Minibinder variants against an anti-sigma factor antagonist

The target was an anti-sigma factor antagonist from Streptosporangiaceae.

Target sequence: MTTPLEISVSEHKTVTVITLAGELDIATGDMVRSVVKELVGEGRTRVVIDASPLRFCDASGLEALLDSRAYILSVGGSLRLAGVHGVLALVLDVTGLRDLFVINKTPAESVTALSVTRQLSVV

Starting binder sequence: MKLLIVRNGILRVEPLTEEELQALLKDPDIDTKIYEDKDWYLVLFYFKDGTFSAFIPRKGSGVKIR

This is the structural model for those sequences.
């Protein structure tokens, strides 16, 4: 059974949470890139990607996350990952790429952390 | 399918053909490690120059790993 990727976007004041449910791969990676591009175009540059319901991520999926990170950072934004587990956690650990991301255990922790820094972003 | 390549701390993602995959799997100079889960494999190729690569095939996709 093939499960598509479902993307949910929720706002928590100045922080946007993107929740990824399902499989992130070559067929679905552009969905994530497009959501991030849209958010940045709307001025929403404090982003949490919640991978808690993510069941699979391959090299193409990781590329989409890295592209999204690069884009957000290029405009002075902030990106955090939350709920990293399964194959995503394993790939990040064995490749040493974990250090490229700021990772919290839960999306709520990520939201809190980005909310505290909102006054610094105004400057 | 795509291959994650890490060399000297620089990451790239490149396309991988079936022919290239089989060549990597058969190469005696490449040390291969395979992690297995319920629905996928994580395949790591370690090269003598310190480069390593990874790809993550789904089980049932038709991709053959040994």

All complexes described here were computer models, and the binding outcomes were predicted from them rather than measured.

Step 1. Arginine 58, in a loop of the starting binder, was changed to valine. The starting design could not be placed reliably on the target, so the arginine had no assignable partners. The predicted effect was negative. The variant's position was just as uncertain, leaving no contacts to explain the result.

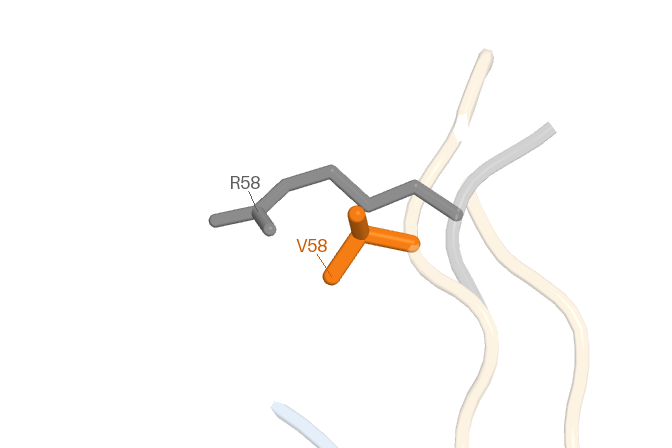
Binder arginine 58 to valine, with the old side chain gray and the new one orange; target residues, blue in the close-ups, are too distant to appear here. Each close-up shows one of several predicted models, with close polar atoms joined by dashes; only those that persist from model to model count as bonds in the text.

Step 2. In the binder's fourth strand, leucine 42, whose contacts were likewise unknown, was changed to isoleucine. This variant was predicted to bind more weakly than the start. Moving the side chain's branch closer to the backbone produced no dependable binding arrangement, and the replacement was dropped.

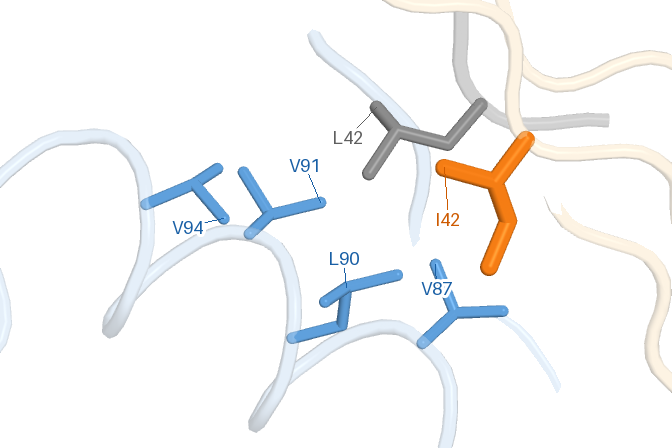
Binder leucine 42 to isoleucine, with target Val87, Leu90, Val91 and Val94.

Step 3. Three strand residues of the binder, none with established partners, were replaced together: leucine 4 to lysine, leucine 44 to phenylalanine and phenylalanine 52 to tryptophan. Their predicted effect was negative. The complex remained ill defined, and neither the added charge nor the larger rings could be singled out as the cause.

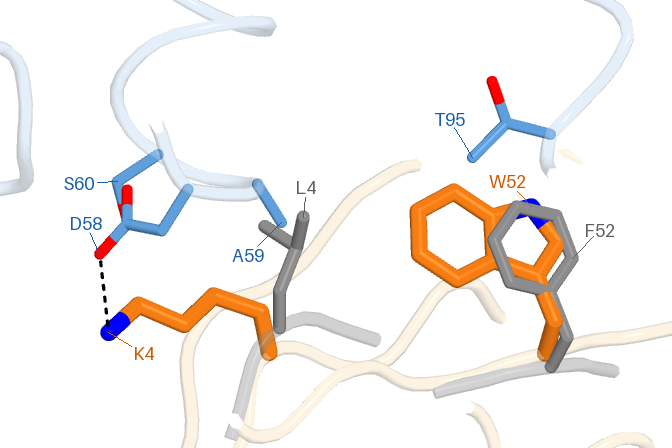
Binder leucine 4 to lysine and phenylalanine 52 to tryptophan, with target Asp58, Ala59, Ser60 and Thr95.

Step 4. Lysine 2 to tyrosine, valine 13 to asparagine and leucine 42 to tyrosine altered the binder's first, second and fourth strands, again at positions without known contacts. Weaker binding was predicted, so the start remained the running best. No trustworthy placement emerged to suggest why.

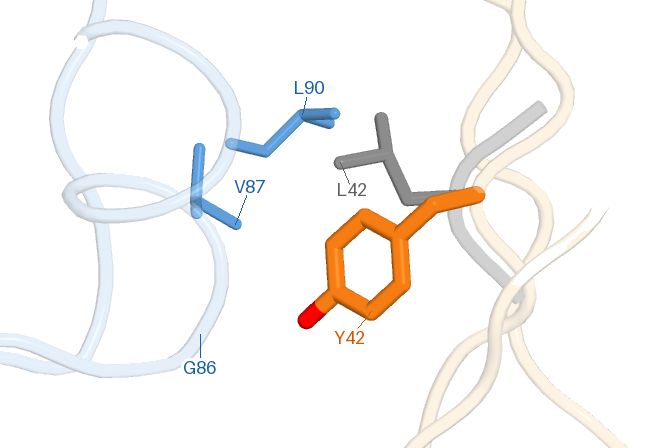
Binder leucine 42 to tyrosine, with target Gly86, Val87 and Leu90.

Step 5. Isoleucine 56 to lysine put a positive charge in a binder loop, in place of a hydrophobic residue with undetermined partners. The predicted effect was negative, and isoleucine stayed. With the binder's position still unsettled, the models offered no structural reason.

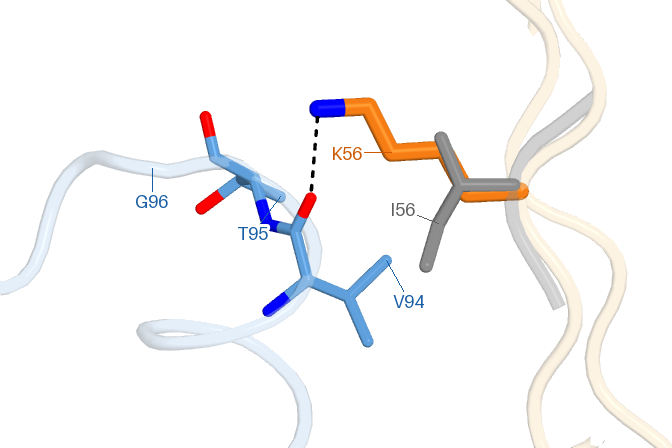
Binder isoleucine 56 to lysine, with target Val94, Thr95 and Gly96.

Step 6. Leucine 11, in the binder's second strand and also without defined contacts, was changed to proline. The variant was predicted to bind far more tightly and became the running best. It now had a well-defined position, with Pro11 resting against the target's helical residues Leu66, Leu97 and Leu100. Proline often disrupts strands, but here its compact ring and restricted backbone may have shaped the binder to fit this leucine patch.

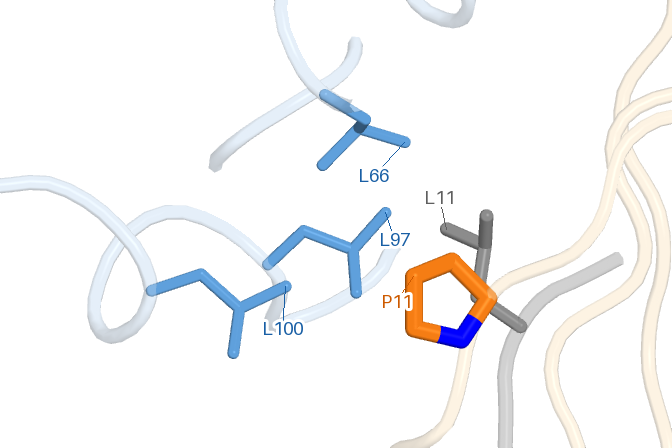
Binder leucine 11 to proline, with target Leu66, Leu97 and Leu100.

Step 7. Binder proline 11, which lay against those three target leucines, was changed to valine. The predicted effect was strongly negative, so proline was retained. Val11 reached only target Leu97. Elsewhere, binder Lys2 lost its salt bridge to target Glu63, and binder Leu4 and Val6 lost their packing against Leu97. Since both leucine and valine fared much worse than proline, this position probably depended on proline's geometry as well as its nonpolar surface.

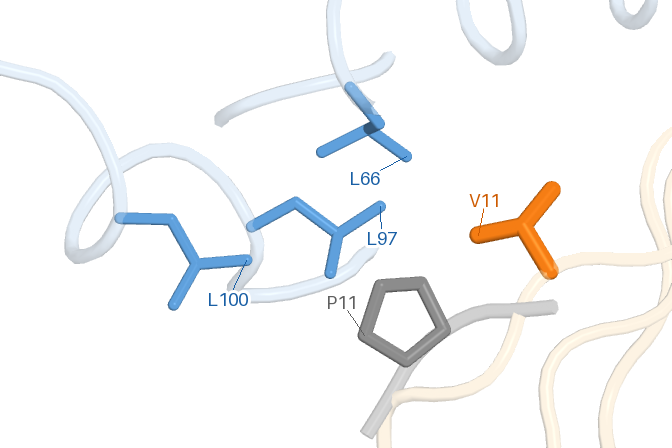
Binder proline 11 to valine, with target Leu66, Leu97 and Leu100.

Step 8. The binder received lysine 2 to arginine, leucine 42 to aspartate and isoleucine 56 to methionine. Lys2 had paired with target Glu63, Leu42 had touched target Leu90 and Val91, and Ile56 had lain against target Phe56 and Asp58. Much weaker binding was predicted, and the set was discarded. The binder could no longer be placed reliably. Burying aspartate's charge against two hydrophobic residues was a plausible cause, although this replacement was never tested alone.

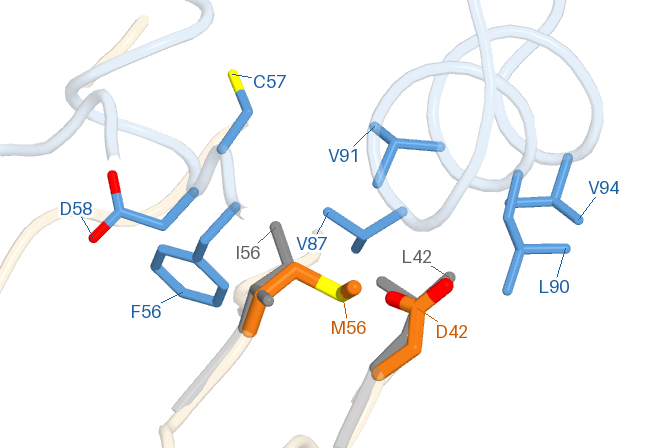
Binder isoleucine 56 to methionine and leucine 42 to aspartate, with target residues including Phe56, Asp58, Leu90 and Val91.

Step 9. Binder leucine 42, next to target Leu90 and Val91, was changed to tryptophan. This variant was predicted to bind far more weakly than the running best. Its position on the target became uncertain. Tryptophan is also largely hydrophobic, so the likely problem was fitting its broad ring system between the binder strand and the target helix.

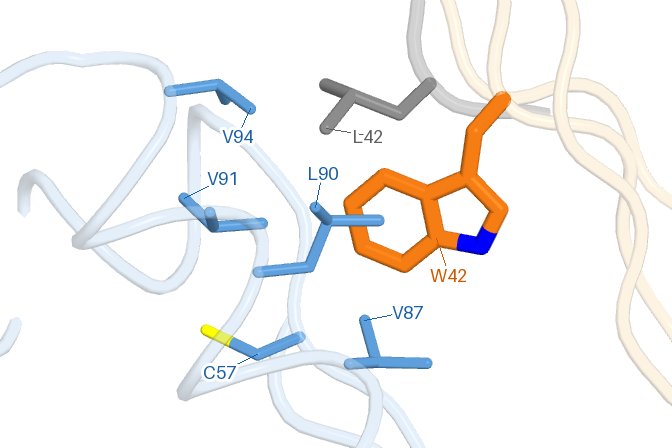
Binder leucine 42 to tryptophan, with target Cys57, Val87, Leu90, Val91 and Val94.

Step 10. Lysine 2 to glutamine replaced the binder's first-strand residue that formed a salt bridge with target Glu63. The predicted effect was negative, and lysine was kept. Gln2 settled against target Ile26 instead. That contact apparently did not compensate for the charge pairing, which a neutral amide cannot supply.

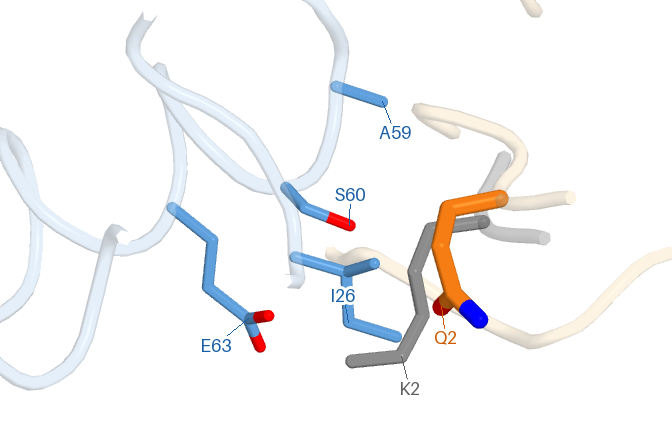
Binder lysine 2 to glutamine, with target Ile26, Ala59, Ser60 and Glu63.

Step 11. Isoleucine 56 to lysine was tried again, now in the binder carrying Pro11, where the isoleucine touched target Phe56 and Asp58. The prediction was for much weaker binding, and the running best stood. The variant had no dependable placement. Although the nearby aspartate offered a possible charge partner, the site seemed to need hydrophobic packing that a flexible, charged side chain supplied poorly.

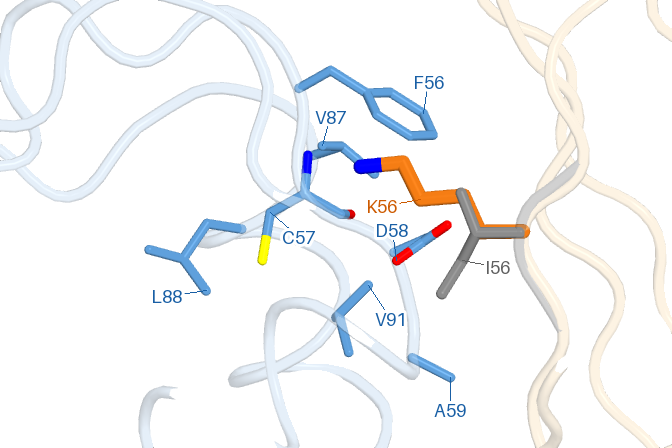
Binder isoleucine 56 to lysine, with target residues including Phe56, Asp58, Val87 and Val91.

Step 12. Leucine 44, which extended from the binder's fourth strand to target Val94, was changed to valine. The predicted effect was positive, making this the running best. Val44 only grazed Val94, while binder Leu4 gained a contact with target Thr95. The shorter side chain may have let the sheet sit better against the helix, and valine's preference for strands may also have helped.

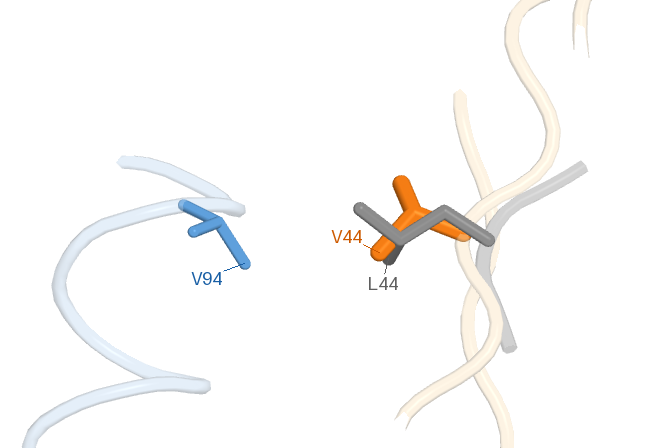
Binder leucine 44 to valine, with target Val94.

Step 13. This step combined tyrosine 46 to phenylalanine, phenylalanine 52 to valine and isoleucine 56 to tyrosine. Binder Tyr46 had no consistent target partner, Phe52 touched target Thr95, and Ile56 touched target Phe56, Asp58 and Val87. The combination was predicted to bind more weakly and was not kept. Phe46 brushed target Val94, binder Val44 now packed against that same residue, and Val52 still met Thr95. Tyr56 contacted target Cys57, Asp58, Ala59, Val87 and Val91 and hydrogen-bonded to the backbone of Asp58 and Ala59, but left target Phe56. That loss may have outweighed the new contacts, though the three replacements could not be judged separately.

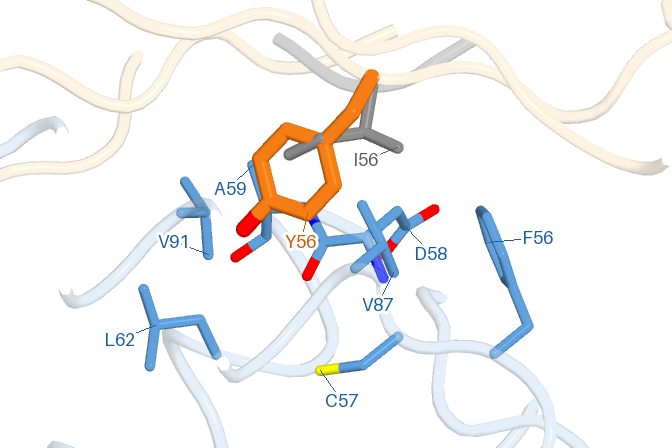
Binder isoleucine 56 to tyrosine, with target residues including Phe56, Cys57, Asp58, Ala59, Val87 and Val91.

Step 14. Leucine 3, in the binder's first strand and in only glancing contact with target Ala59, was changed to isoleucine. Predicted binding was essentially unchanged, and the running best kept its leucine. Ile3 made the same faint contact, suggesting that the position was too peripheral for this small change of shape to matter.

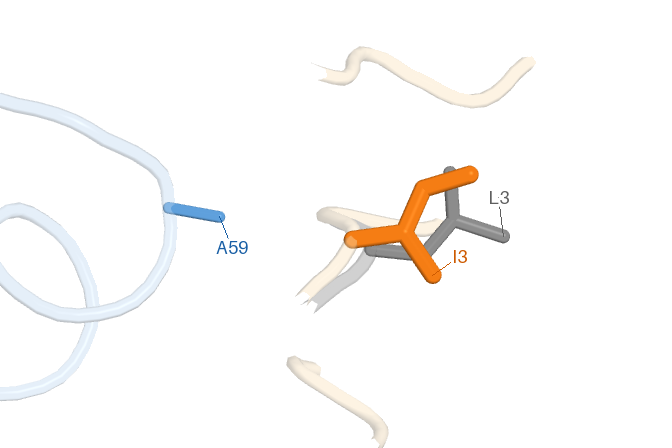
Binder leucine 3 to isoleucine, with target Ala59.

Step 15. Binder arginine 58 was changed to leucine. From its loop, the arginine had formed salt bridges with target Glu23 and Asp25 and leaned on target Phe56. The predicted effect was negative, so arginine stayed. Leu58 preserved the Phe56 contact but could not pair with the acidic residues, which pointed to the lost charge interactions as the cause.

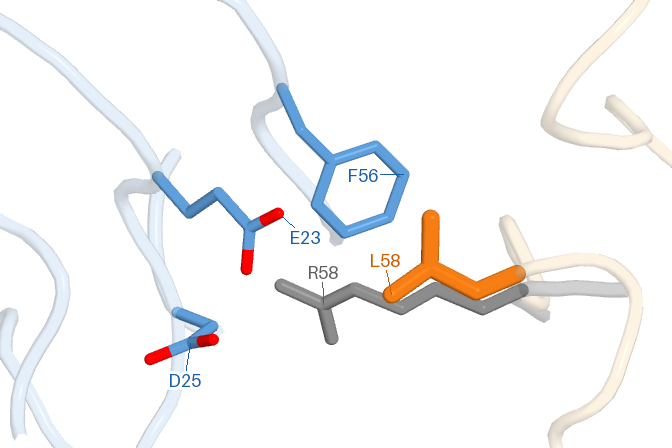
Binder arginine 58 to leucine, with target Glu23, Asp25 and Phe56.

Step 16. The binder received leucine 16 to isoleucine in its second strand, alanine 23 to arginine in its first helix and phenylalanine 52 to isoleucine in its fifth strand. Only Phe52 had a persistent partner, target Thr95. Tighter binding was predicted, and all three replacements entered the running best. Ile52 kept the Thr95 contact, Ile16 and Arg23 made no lasting contact with the target, and binder Ile56 additionally reached target Val91. A smaller residue at position 52 might have improved the fit, but the other two could have contributed through the binder's fold or charge.

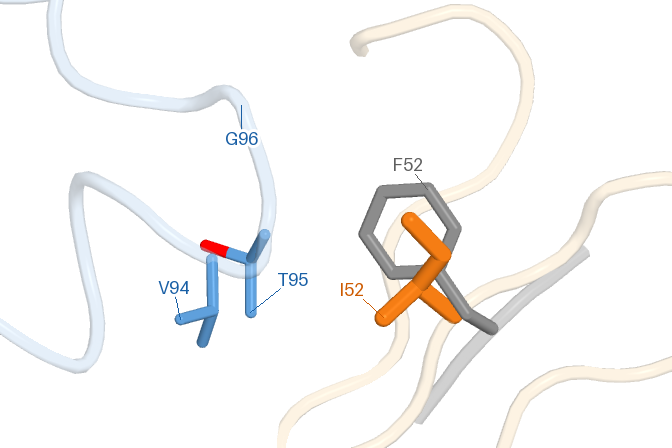
Binder phenylalanine 52 to isoleucine, with target Val94, Thr95 and Gly96.

Step 17. Tyrosine 35 to leucine, in the binder's third strand, was combined with isoleucine 56 to tryptophan and arginine 58 to methionine. Tyr35 had covered target Leu90 and Val94, Ile56 had met target Phe56, Asp58, Val87 and Val91, and Arg58 had engaged target Glu23, Asp25 and Phe56. The predicted effect was negative, and none was carried forward. Leu35 merely skimmed Leu90, and Met58 retained only Phe56. Trp56 kept isoleucine's partners, adding target Ala59 and a hydrogen bond to the backbone of target Cys57. The lost salt bridges and tyrosine packing may have outweighed those additions, while tryptophan's own effect remained unknown.

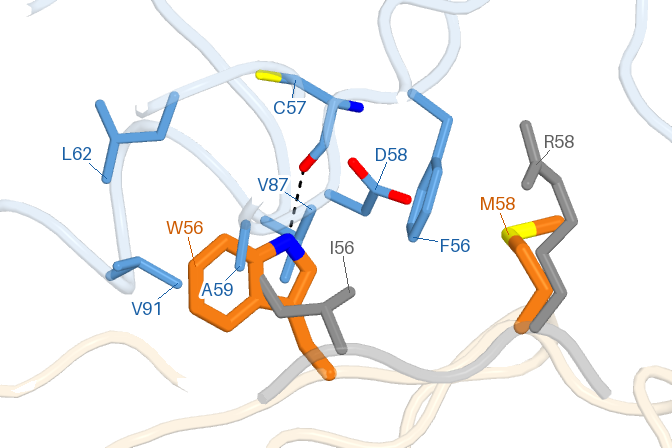
Binder isoleucine 56 to tryptophan and arginine 58 to methionine, with target residues including Phe56, Cys57, Asp58, Ala59, Val87 and Val91.

Step 18. The binder replacements were leucine 4 to isoleucine, isoleucine 56 to valine and arginine 58 to serine. Leu4 had touched target Leu62, Thr95 and Leu97, while Ile56 and Arg58 had the partners given in step 17. The variant was predicted to bind more weakly and was set aside. Ile4 met target Ala59 and Leu62, Val56 no longer reached target Val91, and Ser58 made no salt bridges and hardly reached target Phe56. Binder Val6 and Val44 gained packing against target Thr95 and Val94, respectively, while binder Ile52 lost Thr95. The missing charge pairs probably contributed, as in step 15, although the rearranged packing could also have mattered.

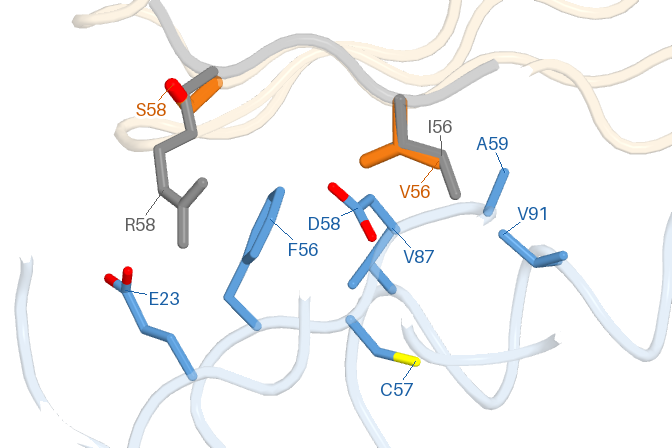
Binder isoleucine 56 to valine and arginine 58 to serine, with target residues including Glu23, Phe56, Asp58, Val87 and Val91.

The best design overall came from step 16 and differed from the start by Pro11, Ile16, Arg23, Val44 and Ile52. Its interface was modeled with confidence, and it was predicted to bind far more tightly than the starting binder.

Final binder sequence: MKLLIVRNGIPRVEPITEEELQRLLKDPDIDTKIYEDKDWYLVVFYFKDGTISAFIPRKGSGVKIR

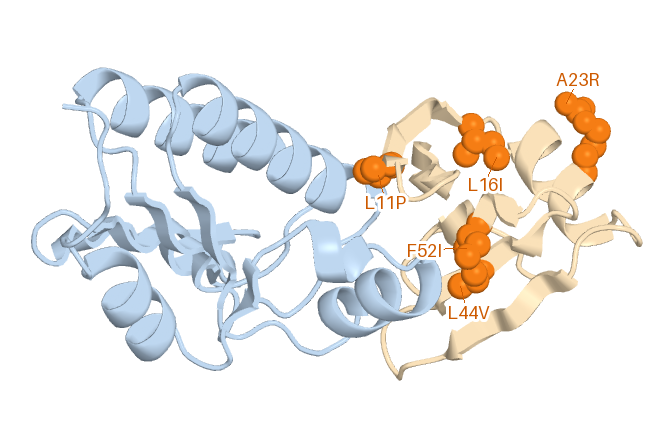
The whole final complex, with the target pale blue, the binder pale orange and the side chains that differ from the start as orange spheres.

The predictions favored a closely fitted hydrophobic sheet against the target's helices. Proline at binder position 11, facing target Leu66, Leu97 and Leu100, gave the largest gain. Binder Leu4 and Val6 shared target Leu97, and binder Val13 met target Ala59 and Glu63. Along the target stretch from Val87 to Thr95, the favored design presented aromatic Tyr35 and Trp40 and aliphatic Leu42 and Ile52, with valine preferred over leucine at position 44. Of these, Val6 and Trp40 were never varied, and positions 4, 13, 35 and 52 changed only in combinations.

Toward the target's loops, the predictions favored hydrophobic isoleucine at binder position 56, spanning target Phe56, Asp58, Val87 and Val91. They also favored positive side chains where salt bridges formed: binder Lys2 with target Glu63, and binder Arg58 with target Glu23 and Asp25. They argued against neutralizing either charge, and against leucine or valine at binder position 11, lysine at 56, and tryptophan or, less certainly, aspartate at 42.